Designing a minibinder against an archaeal thioredoxin-like protein

A methionine flanked by loop residues, with a long, flexible, nonpolar side chain, is the landmark of this site on an archaeal thioredoxin-like fold domain-containing protein. Nothing here is measured in a laboratory: both the structures and the effect of each mutation are computed.

Target sequence: MKIKVIGSGCPTCTKLHQWVVKLKEEGKINADVEYSKDINELIELGVMGSPALVIDGKVANVGMPENEEKLLNIIKKSSK

Starting binder sequence: SPEAEREFQRIAGEFFDLVNEFRMLVERDPRGGLERKKAYLRRIVRKLKEIVRVGFPEKAELLYRNLKRFVRDLTGSPELERILEEFEQ

Predicted starting complex, target first:
């Protein structure tokens, strides 16, 4: 499973990336995690917001999840 | 040019940050704060004009079309949608 966080580099985008890394380090997810600041990727995806959470090439979420539990649920739902 | 691409990345990042702030504003106060919402949209439109100015009019146009759809779907407000038309001026 590949997870990419795409954002502008703002604090919210960095925080989302940190939450994903934390879930991986805790063993709750098994994924390769990437962070990108290339805004062209957001434009190509057609999303109107940041950060974007992309799982296996598909947009799973736009914006900041409410908390880590919501993030984990999004990741588990998208991994099917 | 590499300089133009770097400026584009910076301005586009600011555009997406403002769009995210606008979304949060609308979600927190769906029916109020009209003048503040308009102010955010004008700042967002100004970023689109900057993207044109630094050499990426086709990307600005694509963002504008997506922004129009986004604002319509998020707010349902013709008054806010009309603010976006300032990009065409």
């Amino acid at each position: 499973m590949k997870i990419k966080v795409i954002g502008s580099g703002c604090p919210t985008c960095t925080k989302l990336h940190q939450w994903v890394v934390k879930l991986k380090e805790e063993g709750k997810i098994n994924a390769d995690v990437e962070y990108s600041k290339d805004i062209n990727e957001l434009i190509e995806l057609g999303v109107m917001g940041s950060p974007a959470l992309v799982i296996d090439g598909k947009v799973a979420n736009v914006g900041m999840p409410e908390n880590e539990e919501k993030l984990l649920n999004i990741i588990k739902k998208s991994s099917k | 040019s590499p300089e133009a691409e770097r400026e584009f990345q910076r301005i586009a990042g600011e555009f997406f940050d403002l769009v995210n702030e606008f979304r949060m504003l609308v979600e927190r106060d769906p029916r109020g704060g009209l003048e503040r919402k308009k102010a955010y949209l004008r700042r967002i439109v100004r970023k689109l004009k900057e993207i044109v100015r630094v050499g990426f009019p086709e990307k600005a146009e694509l963002l504008y079309r997506n922004l129009k759809r986004f604002v319509r779907d998020l707010t349902g407000s013709p008054e806010l949608e009309r603010i976006l038309e300032e990009f065409e001026q």

The target's M48 is surrounded by binder residues F15, F16 and V19 from helix 1 and N66, L67 and F70 from helix 3. On a neighboring target helix, I39 meets binder A12 and F16, while I43 meets binder F8, F16, L62 and L63. Each trial alters the working design, the best so far, and mutations carry forward only when they improve on it.

In trial 1, F8Y in helix 1 lowers predicted affinity. The phenylalanine rests against target I43, whereas the tyrosine hydrogen bonds to target N40 instead. The polar contact seems a poor exchange for nonpolar packing.

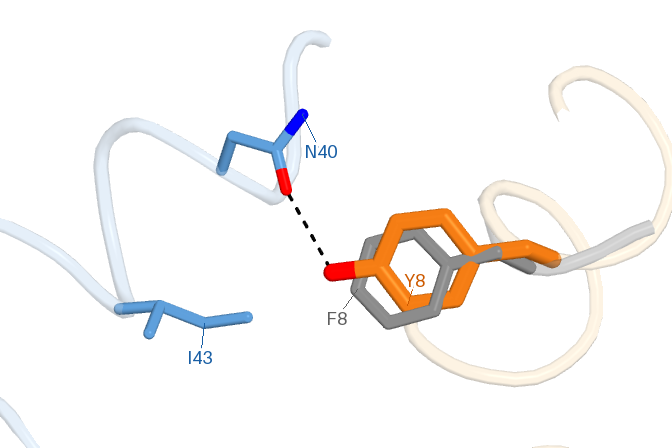
F8Y near target N40 and I43, with the old side chain gray, the new one orange and target residues blue. Here and below, any dashes link polar atoms that lie close in one sampled model; the text goes by what most predictions agree on, which may be fewer bonds.

Trial 2 combines F16W, L67W and F70W, and the predicted loss is large. All three original side chains touch target M48, and with tryptophans the binder has no reliable modelled placement. Crowding is plausible, though no single mutation can be blamed.

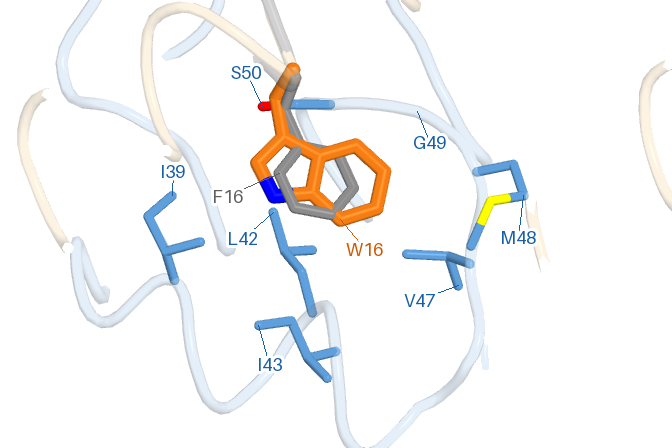
F16W with target I39, L42, I43 and the loop around M48.

Trial 3, F16N, is predicted to be damaging. The ring spans target I39, L42, I43, M48 and G49; asparagine keeps only G49 of these, hydrogen bonding to its backbone and to target S50. New polar bonds apparently cannot replace broad hydrophobic cover.

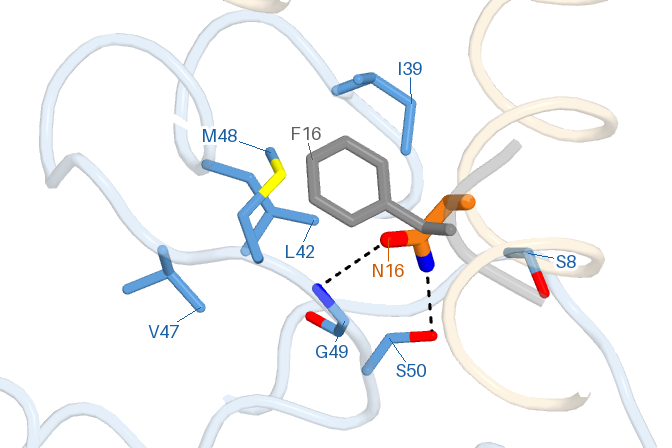
F16N with target I39, L42, M48, G49 and S50.

With F16Y and N66R in trial 4, predicted affinity rises. Tyrosine preserves the ring's contacts and adds target V47. Arginine still lies against target M48 but, being longer than asparagine, also hydrogen bonds to the backbone of target I43. Either could be responsible, and both enter the working design.

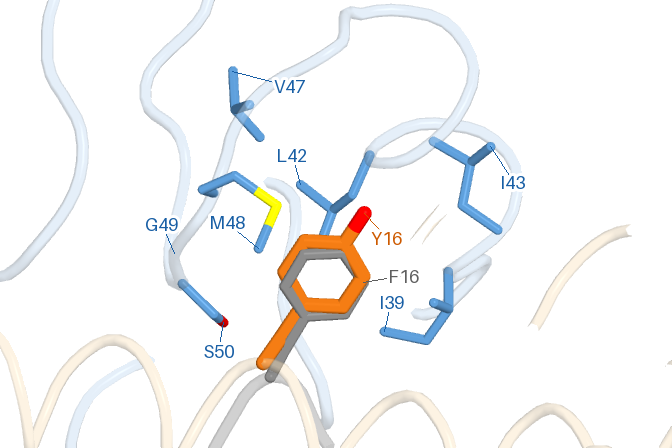
F16Y with target I39, L42, I43, V47 and M48.

Trial 5, E58R in helix 3, is predicted to be tolerated, with essentially no change. Neither side chain makes lasting contact with the target, which probably explains why reversing the charge matters so little. E58 stays.

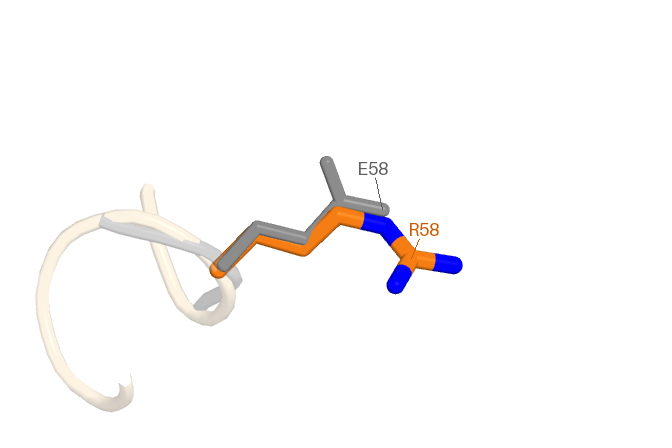
E58R, with no target residue near enough to draw.

Predicted affinity falls sharply with A12W in trial 6. The alanine's methyl group sits against target I39, and the tryptophan variant yields no dependable model of the complex. There is probably too little room for a bulky ring.

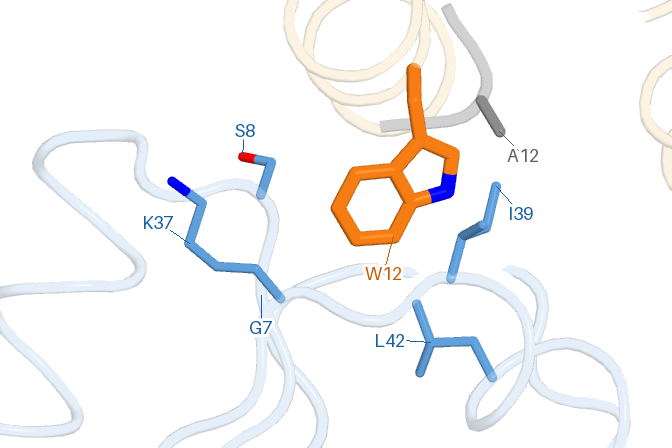
A12W with target S8, K37, I39 and L42.

Trial 7 pairs Q9Y with N20F, for a predicted loss. Binder Q9 hydrogen bonds to target D38 and the I39 backbone; tyrosine keeps D38 but trades the backbone for target N40, which loses its bond to binder E5. Further along helix 1, phenylalanine touches target G63 but gives up the asparagine's bond to the target S50 backbone. Either lost backbone bond could matter.

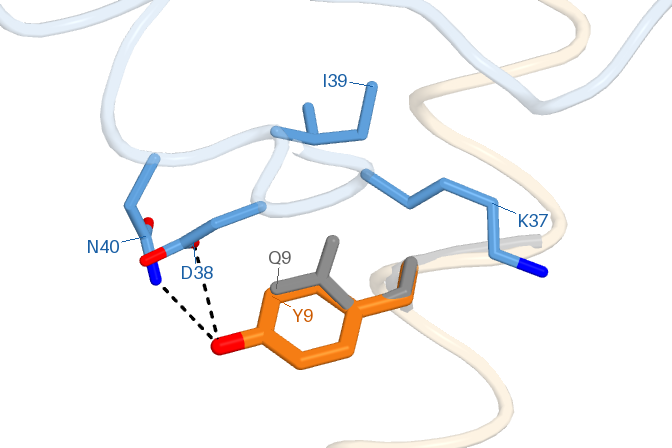
Q9Y with target K37, D38, I39 and N40.

F15Y and R66N, in trial 8, are predicted to be severely damaging. Both positions go from resting on target M48 to merely grazing it, and the arginine's bond to the target I43 backbone disappears, as does that from binder N20 to target S50. A looser enclosure of the methionine may contribute.

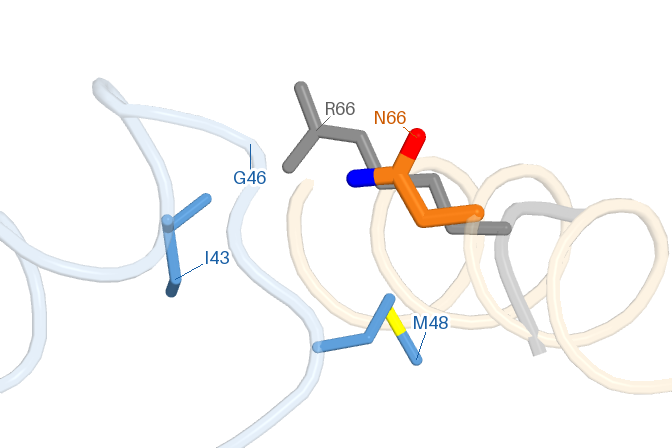
R66N with target I43, G46 and M48.

Trial 9, A12D, brings a large predicted loss. Alanine's contact with target I39 gives way to a complex too uncertain to interpret. Burying a charge against isoleucine should be costly, and together with A12W this suggests that the position needs to be both small and nonpolar.

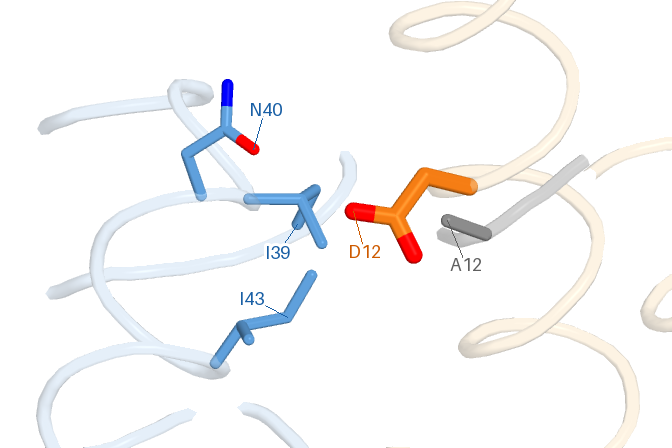
A12D with target I39, N40 and I43.

In trial 10, Q9E and V19A reduce predicted affinity. Glutamate loses the glutamine's hydrogen bonds and places a negative charge beside target D38, while the smaller residue at 19 still reaches target M48. Repulsion is a reasonable explanation, but the two effects are not separated.

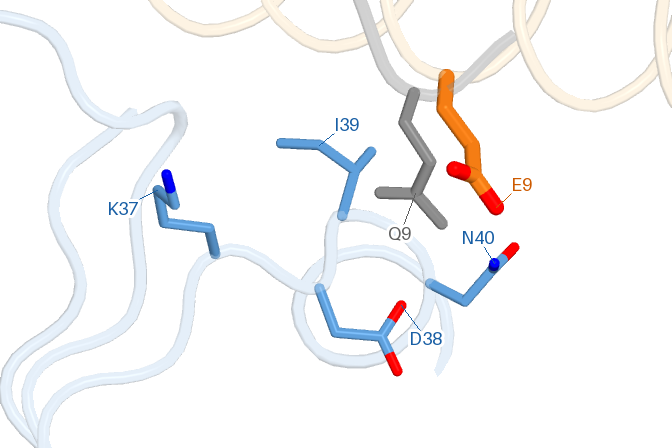
Q9E with target K37, D38, I39 and N40.

Trial 11, N20S, is predicted to be advantageous. Serine keeps the bond to the target S50 backbone, and binder D17 now bonds to S50 too, although binder Y16 loses target V47. Perhaps the shorter side chain lets helix 1 settle closer to this loop. The working design takes S20.

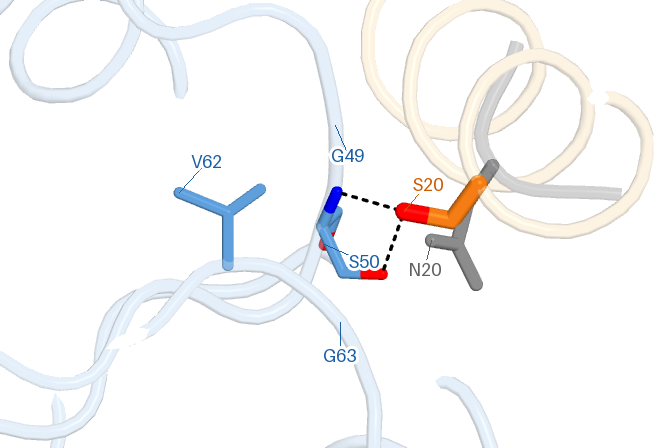
N20S with target G49, S50, V62 and G63.

Trial 12 introduces Y16F, S20Y and L34F, giving a predicted gain. The restored F16 keeps the hydrophobic contacts and forms a backbone-to-backbone hydrogen bond with target S50. Y20 leaves S50 to lay its ring on target G63 and bond to the target M64 backbone; glycine, lacking a side chain, lets a flat ring approach closely. Position 34, in helix 2, has no persistent target contact before or after. The credit cannot be divided, and all three carry forward.

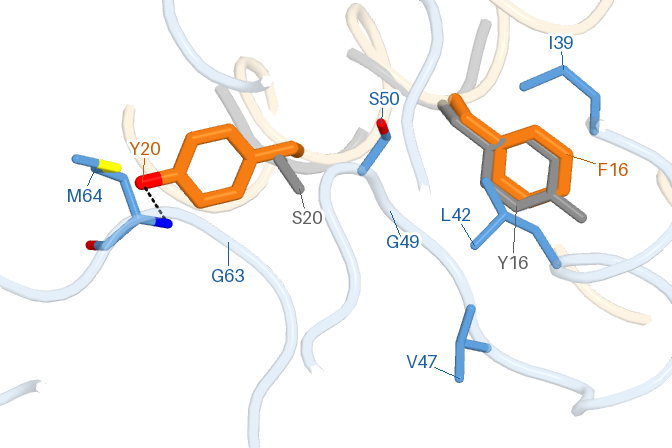
Y16F and S20Y with target I39, L42, S50, G63 and M64.

Predicted affinity falls in trial 13, with F8L, D17E and L63N. Binder F8 and L63 both lean on target I43, whereas their replacements only brush the target. Glutamate at 17 retains target S8 and C10 but loses S50, and binder F16 slips off target M48. Thinner hydrophobic packing is one likely cause.

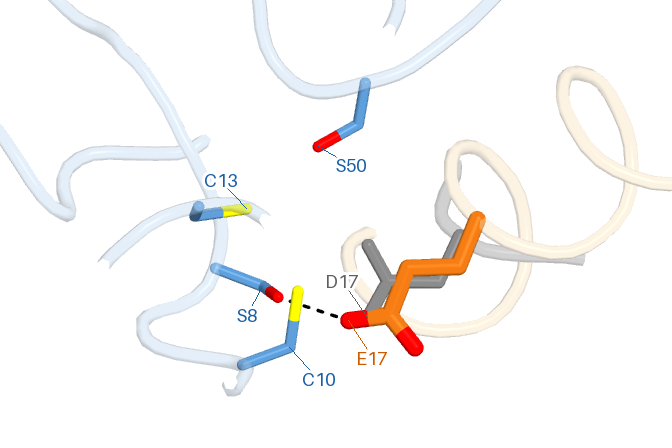
D17E with target S8, C10, C13 and S50.

Trial 14, F8I with Q9N, gives a predicted loss. Isoleucine fails to hold the ring's contact with target I43, and binder L63 loses I43 as well. Asparagine keeps the bond to the target I39 backbone and exchanges target D38 for the K37 backbone. Uncovering I43 may outweigh anything this rearrangement offers.

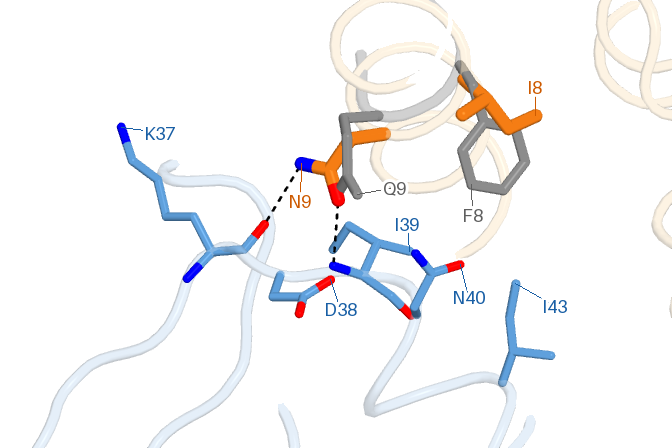
Q9N and F8I with target K37, D38, I39, N40 and I43.

With Y20G, L62I and E88L in trial 15, predicted affinity falls steeply. Glycine removes the tyrosine's contacts with target G63 and M64, and binder F16 and D17 lose their bonds to target S50. Position 62 has only a glancing contact to lose and position 88, in helix 4, has none. Suspicion therefore rests on Y20G, which may also destabilize helix 1, but it is not tested alone.

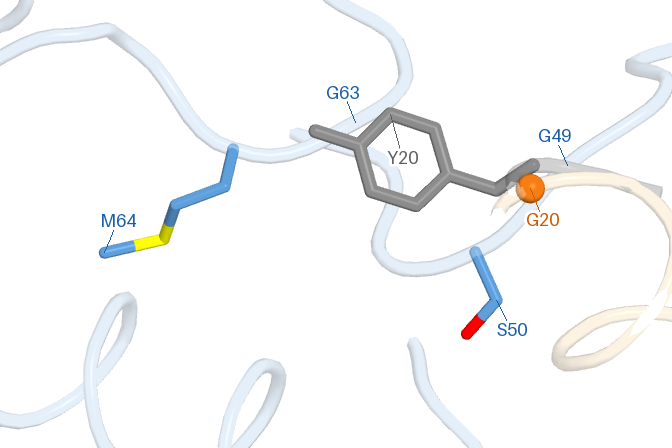
Y20G with target G49, S50, G63 and M64.

Trial 16 combines F8H, G13Q and Y20F and is predicted to be strongly damaging. Histidine abandons target I43, while glutamine at 13 presses on target S8 and I39, which glycine scarcely reaches, and bonds to the K37 backbone. F20 still covers target G63 but has no hydroxyl for the M64 backbone. Binder F16 and D17 again lose their bonds to target S50, suggesting a shift of helix 1.

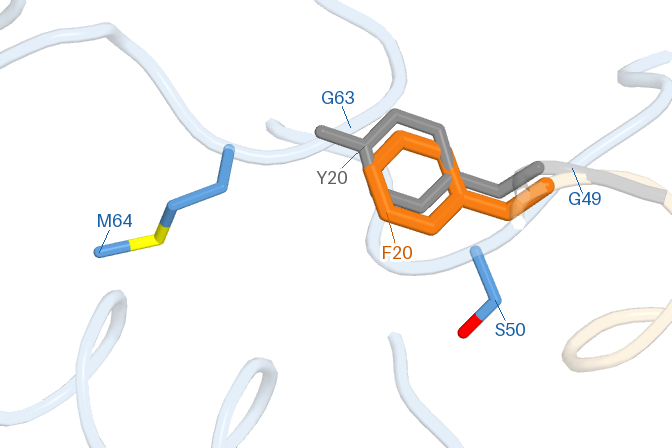
Y20F with target G49, S50, G63 and M64.

In trial 17, F8W, Y20Q and R66Q produce a large predicted loss. Tryptophan keeps target I43 and adds a bond to N40. The glutamines still touch target G63 and M48, respectively, but the bonds to the target M64 and I43 backbones vanish, along with binder F16's bond to target S50. Retained packing appears insufficient without these anchors.

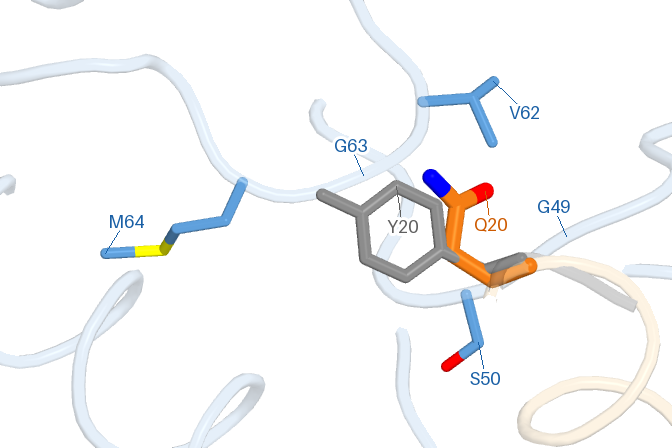
Y20Q with target G49, S50, V62, G63 and M64.

The best design overall comes from trial 12. It differs from the start by N20Y, L34F and N66R, and its predicted affinity is far higher.

Final binder sequence: SPEAEREFQRIAGEFFDLVYEFRMLVERDPRGGFERKKAYLRRIVRKLKEIVRVGFPEKAELLYRRLKRFVRDLTGSPELERILEEFEQ

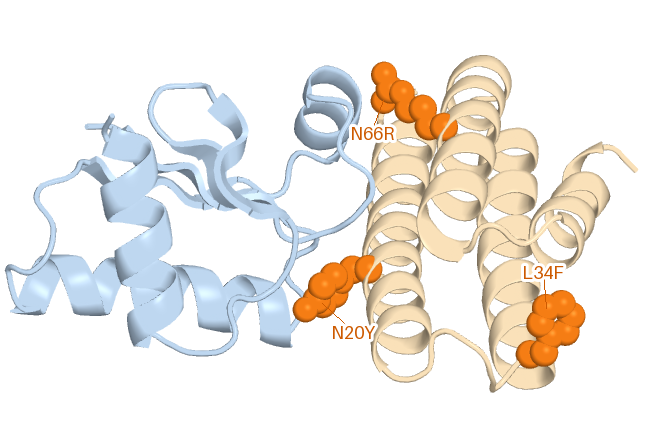
The final complex, with the target pale blue, the binder pale orange and side chains that differ from the start as orange spheres.

The predictions favor a hydrophobic center: an aromatic ring at binder position 16 spanning target I39 to G49, binder F8 and L63 against target I43, and a small nonpolar A12 against target I39. Binder F15, V19, L67 and F70 enclose target M48.

Around that center, they favor side chains that hydrogen bond to the target's backbone: binder Q9 to I39, Y20 to M64 and R66 to I43. Binder D17 adds bonds to target S8 and S50, and binder E5 and K59 to target N40. Many of these preferences rest on combined mutations or modelled contacts alone, so they are less certain than those at positions 8, 12 and 16. The predictions argue against bulk or negative charge at 12, an acid at 9 facing target D38, several tryptophans around target M48, and trading central hydrophobic packing for polar contacts.